Reshaping a minibinder against a bacterial DUF3990 protein

The surface this binder covered on a bacterial DUF3990 domain-containing protein was part helix and part loop, with hydrophobic patches set among charged and polar side chains. The binder was a 64-residue miniprotein with three helices. All structures were computed rather than measured, so every effect on binding described here is a prediction.

Target sequence: MVDILKDGDILYHGSFCEVQTPDLQMCARYKDFGQGFYLTTDKKQAESFAKISTQKAIENGVVASQRFGVVSAFRYNVGVNLNIKIYETADSSWLHCVVAHRKKNVFADVLGDCSKYDVIGGKIANDATNSTIVTYMANAFGEIGSASADDICIRLLLPERLKNQYCFKSNAALNQLSFMGSERVWM

Starting binder sequence: MSLEEFGQRIIERVIEEMRRKREARAEAGETEEERRAKRREYLGWDYEALTADDLIDILLDQEE

In the starting model, the binder's first helix lay along target S131, T132, V134, T135 and F141. Its second helix met target R29, Y30 and N60, the following loop reached toward target H13, K31 and K56, and the third helix touched target R102 and M137. Each candidate carried substitutions in the binder and was compared with the template, the best design up to that point.

1. Together, I11Q and D53Y were predicted to be deleterious. Binder I11 had rested against target S131, T132, T135 and F141. Glutamine hydrogen-bonded to T132 but gave up T135 and F141, while the new tyrosine only grazed target N60. The binder also shifted, losing its salt bridge to target R29. A polar bond may have been poor compensation for nonpolar packing, although the two substitutions were not separated.

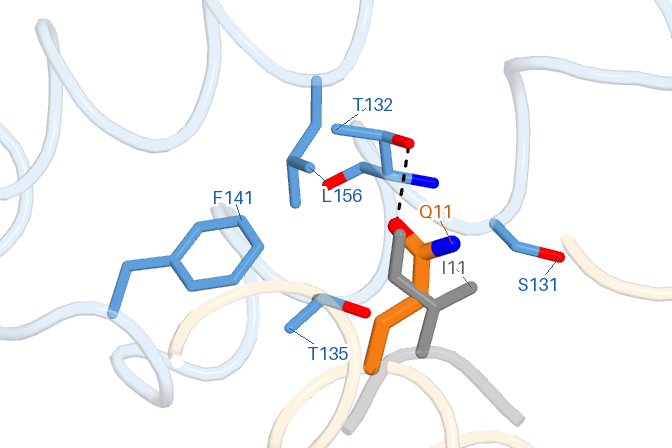
I11Q beside target S131, T132, T135 and F141, with the old side chain gray, the new one orange and target residues blue. These views use one predicted model apiece and draw its polar contacts as dashes; the text counts only contacts that most of the models share.

2. The prediction for L50F with D54Y was deleterious. Binder L50 had touched target K31 and made a backbone hydrogen bond to target N130, whereas phenylalanine only skimmed its neighbors. Tyrosine at binder position 54 reached target V134 but sacrificed the aspartate's salt bridge to target K56. Losing these polar anchors plausibly outweighed the new packing.

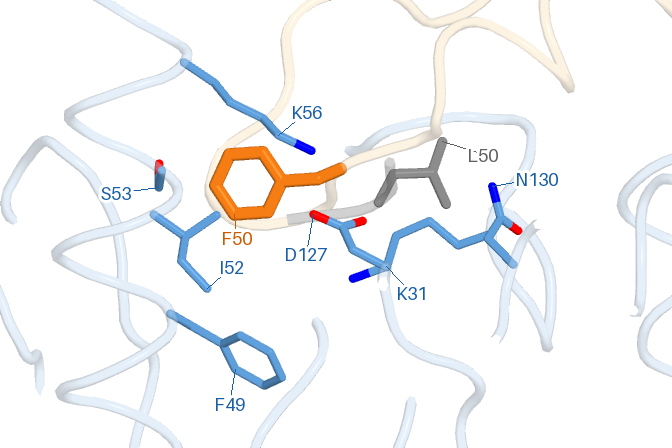
L50F among target K31, F49, K56, D127 and N130.

3. A candidate combining G44M, D54T and I56A was predicted to be strongly deleterious. It could not be placed reliably on the target, leaving only the old contacts to interpret. Threonine could not reproduce binder D54's salt bridge, and methionine added bulk where glycine had brushed target M26, C27 and A28. Binder I56 had made only slight contact with target V134. Any of the three could have contributed.

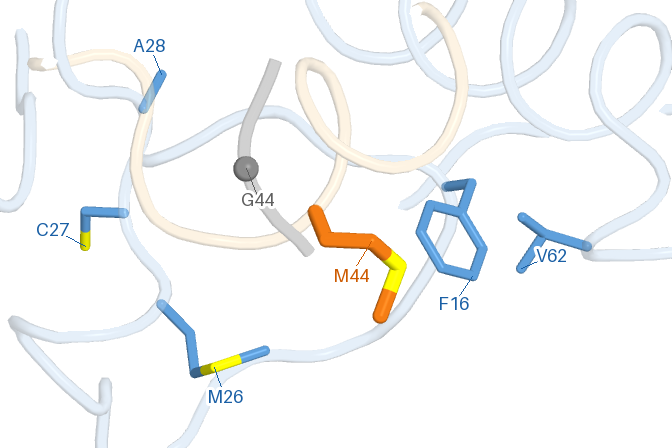
G44M laid onto the template's pose, near target M26, C27 and A28.

4. I10K, Y47S and L50I came out as neutral in the prediction. Serine kept the backbone hydrogen bond to target S53 but shed the tyrosine's packing against target F16, K56, A57, N60 and V62. Meanwhile, the lysine settled against target A140 and F141, and the isoleucine against target Y30 and K31. Either gains balanced losses or the tyrosine mattered less than its contacts suggested. The starting design remained the template.

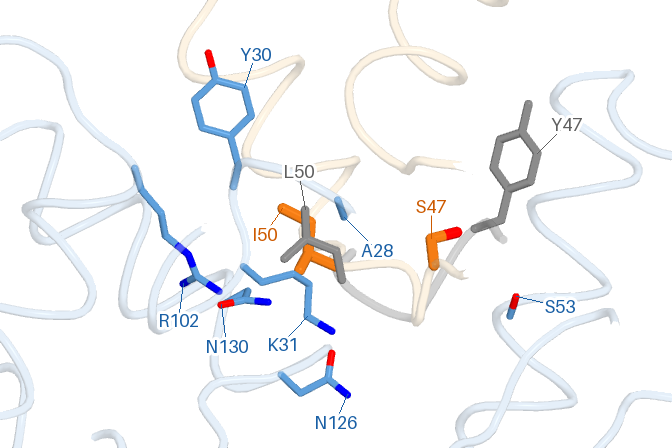
Y47S and L50I, shown with target Y30, K31, S53 and N130.

5. Pairing I15L with Y42W was predicted to be neutral. Leucine covered target S131 and V134 as isoleucine had. Tryptophan preserved the contact with target Y30 and added a backbone-to-backbone hydrogen bond with target R29. Both positions seemed to tolerate a side chain of similar character, but neither substitution was kept.

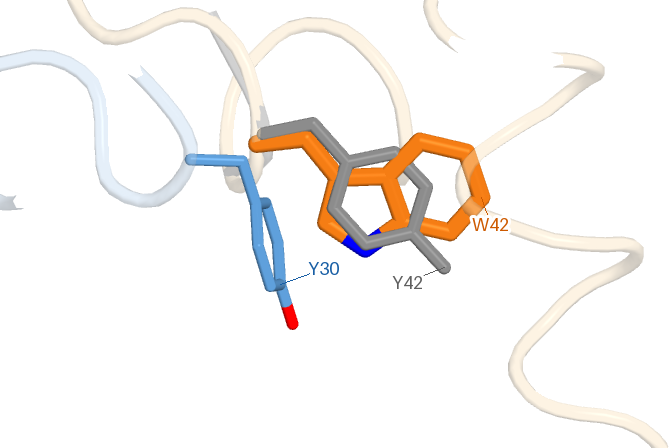
Y42W next to target Y30.

6. For W45A, D46S and D54Y, the predicted effect was strongly deleterious, and no dependable pose emerged. In the template, binder W45 had packed against target M26, and binder D46 had hydrogen-bonded to target H13, S15 and S53. Trimming both while removing the salt bridge to target K56 may have left the loop with too little support. Every candidate that replaced binder D54 fared worse, though always with other substitutions present.

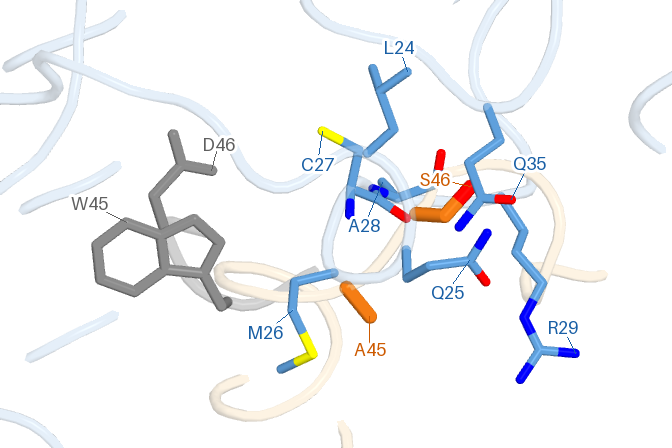
W45A and D46S superimposed on the template's pose, near target M26, C27, A28 and R29.

7. G7S plus E48K was predicted to be strongly deleterious. Again, the model gave no trustworthy binding arrangement. Binder E48 had formed a salt bridge with target K31, so lysine would have put like charges together, a plausible cause. Serine also added a side chain where binder G7 had just reached target L156, and its share was unknown.

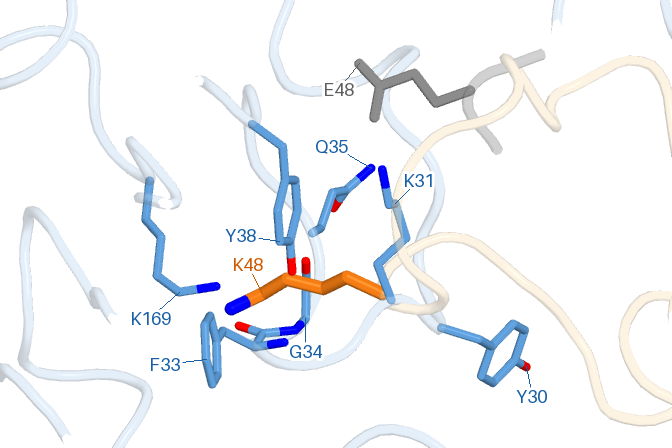
E48K placed in the template's pose, near target Y30 and K31.

8. L50F, this time with Q62F, was predicted to be deleterious. The phenylalanine at binder position 50 packed against target K31, F49, I124 and Q165, but the backbone bond to target N130 was again absent. Replacing binder Q62 removed hydrogen bonds to the backbone of target R102 and K104, leaving only contact with K103. Extra aromatic packing apparently did not make up for the polar interactions lost.

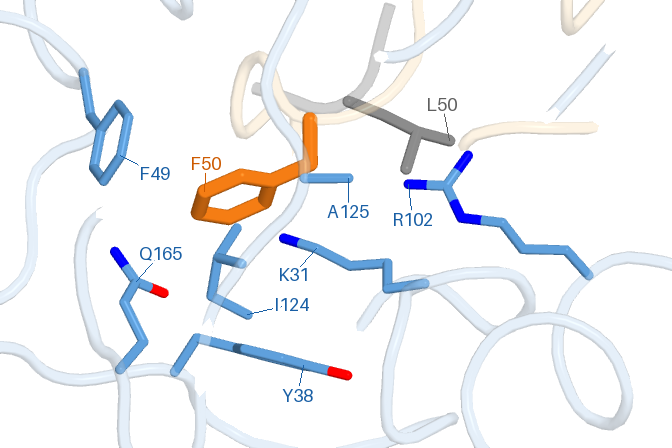
L50F surrounded by target K31, F49, I124 and Q165.

9. The combination of E41Y and L59M was predicted to be beneficial. Tyrosine traded the glutamate's salt bridge with target R29 for packing and a backbone hydrogen bond to that residue, and neighboring binder Y42 gained a backbone bond to it too. Methionine kept the leucine's contact with target M137 and exchanged K103 for A138. An aromatic ring can lie well along an arginine, and flexible methionine can adapt to a hydrophobic patch, so either may have helped. This candidate became the template.

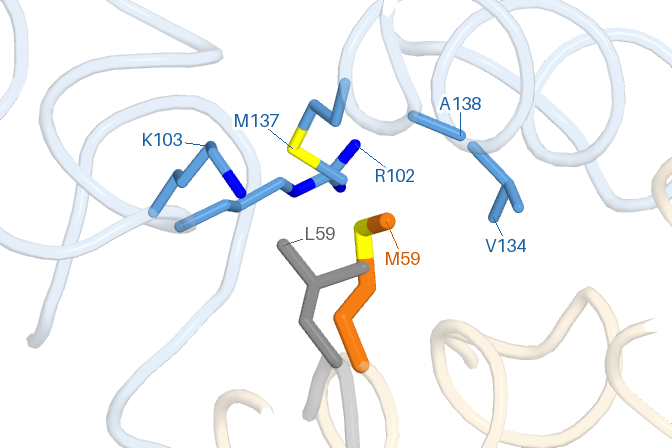
L59M near target K103, M137 and A138.

10. With L3M and A52K, the prediction was deleterious. Methionine touched target R155 just as leucine had. Lysine retained the alanine's backbone bond to target D127 and added a salt bridge to it, along with packing against target S131. Binder I56 lost its contact with target V134, but otherwise the contacts offered little explanation.

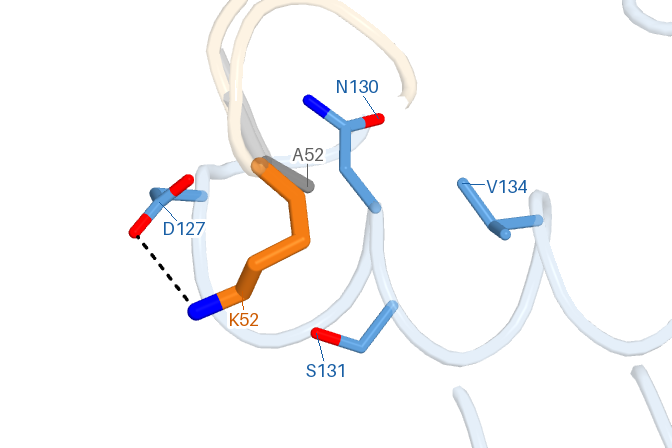
A52K alongside target D127, N130 and S131.

11. T51K and I58Y were jointly predicted to be deleterious. Lysine touched target D127, as threonine had, without forming a salt bridge. Tyrosine kept the isoleucine's contact with target Y30 and hydrogen-bonded to the backbone of target R102. However, binder Y42 and W45 lost their backbone bonds to target R29 and M26, suggesting that a local gain had unsettled the fit elsewhere.

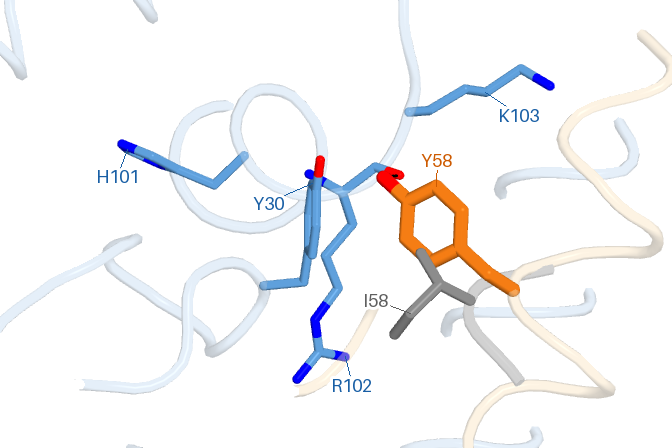
I58Y with target Y30, H101, R102 and K103.

12. Y47S, E48G and T51S made up a candidate predicted to be beneficial. None of the new residues held a lasting contact with the target. Gone were the tyrosine's packing around target F16 and K56, the glutamate's salt bridge to target K31 and the threonine's contact with target D127. Elsewhere, binder I10 gained target F141 and binder R40 gained target V62. Smaller side chains may have let the loop rearrange, since binder W45 now occupied much of the tyrosine's former site. The salt bridge was evidently dispensable in this setting, and all three substitutions entered the template.

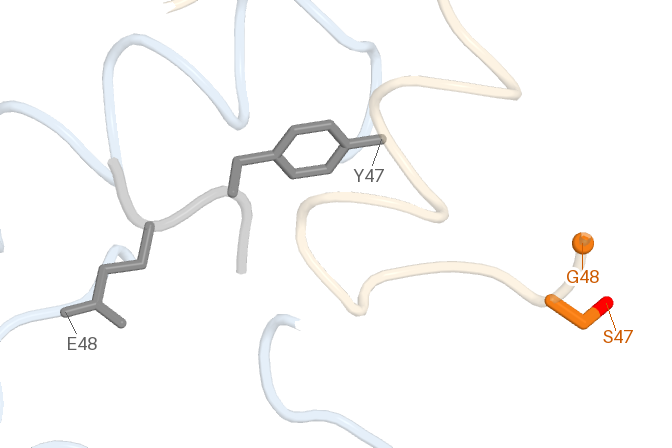
Y47S and E48G, with the old binder laid onto the new pose and no target residue close enough to draw.

13. G7A, I11T and A49P were predicted to be neutral as a group. Threonine kept the isoleucine's contacts with target S131 and T135 but lost T132 and F141. Alanine made firmer contact with target L156 than glycine had, and proline brought a previously unengaged position against target F49 and K56. These gains may have offset the loss, and the template stood.

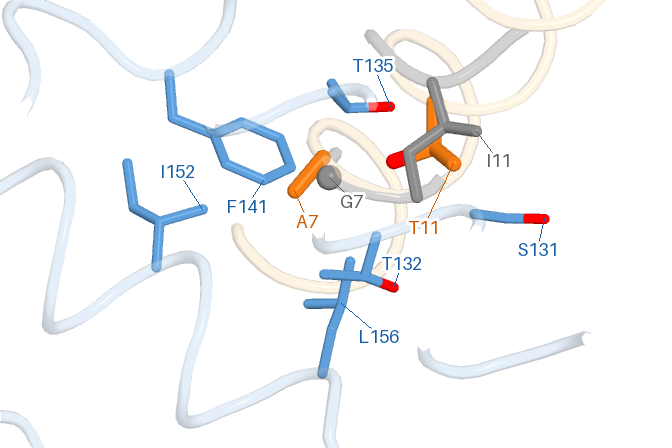
I11T and G7A near target S131, T135, F141 and L156.

14. A strongly deleterious effect was predicted for I11N, R39L and L55W. Asparagine hydrogen-bonded to target T132 and T135 but, like glutamine earlier, lost F141. Leucine could not keep the arginine's hydrogen bond to target N60. Tryptophan left binder L55's site at target Y30 and R102 for A28, R29 and K31, while binder I56 and M59 slipped off target V134. All three helices were affected, so no single substitution could be blamed.

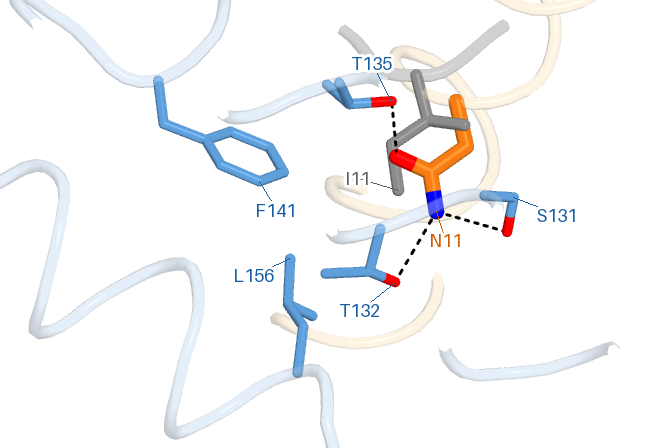
I11N beside target S131, T132, T135 and F141.

15. F6L, L55M and L60K were predicted to be deleterious in combination. Binder position 6 made no stable contact before or after. Methionine retained target R102 but lost Y30, and lysine abandoned binder L60's packing against target S131 and V134. Binder I56 and M59 also lost V134, consistent with a charged side chain being ill suited to that nonpolar patch.

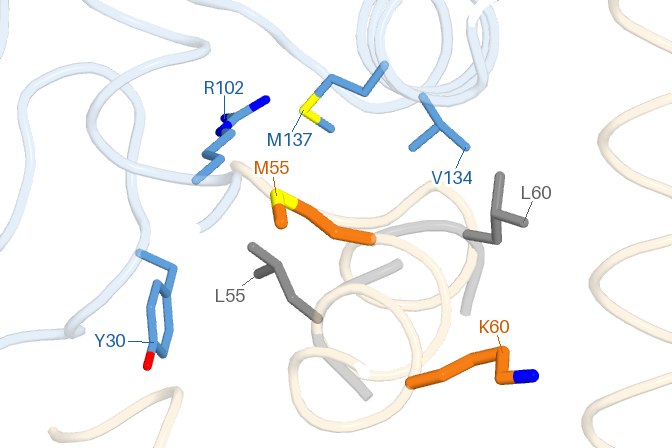
L55M and L60K, with the old binder laid onto the new pose, near target Y30, R102, V134 and M137.

Candidate 12 was the best design overall, carrying E41Y, Y47S, E48G, T51S and L59M. Its modeled interface was confident, and it was predicted to bind far better than the starting design.

Final binder sequence: MSLEEFGQRIIERVIEEMRRKREARAEAGETEEERRAKRRYYLGWDSGALSADDLIDIMLDQEE

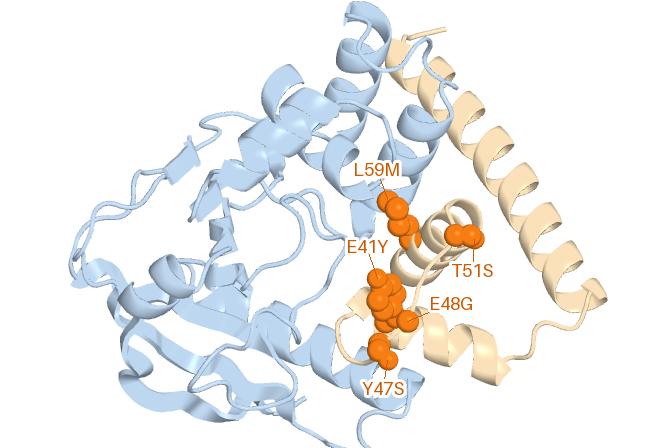
The final complex, with the target pale blue, the binder pale orange and side chains that differ from the start as orange spheres.

For this target, the predictions favored nonpolar coverage of the helical surface from S131 to M137 and of nearby F141. Binder I10, I11 and V14 supplied it from one helix, and I56, M59 and L60 from another. At target R29 and Y30, they favored aromatic residues at binder positions 41 and 42, supported by backbone hydrogen bonds and by leucine at binder position 55. Binder W45 covered target F16, K56, A57 and V62, while small residues suited binder positions 47, 48 and 51. Polar links completed the modeled interface: binder E4 to target R155, R39 to target N60, Q62 to target K56 and E63 to target S131.

The predictions disfavored candidates with an amide side chain at binder position 11, phenylalanine at 50, lysine at 48 or 60, or replacements for D54 or L55. Each of these came with other substitutions, so they are cautions rather than rules. A new salt bridge or hydrogen bond was no guarantee of a predicted gain, especially when packing on target V134 or backbone pairing with target R29 was lost.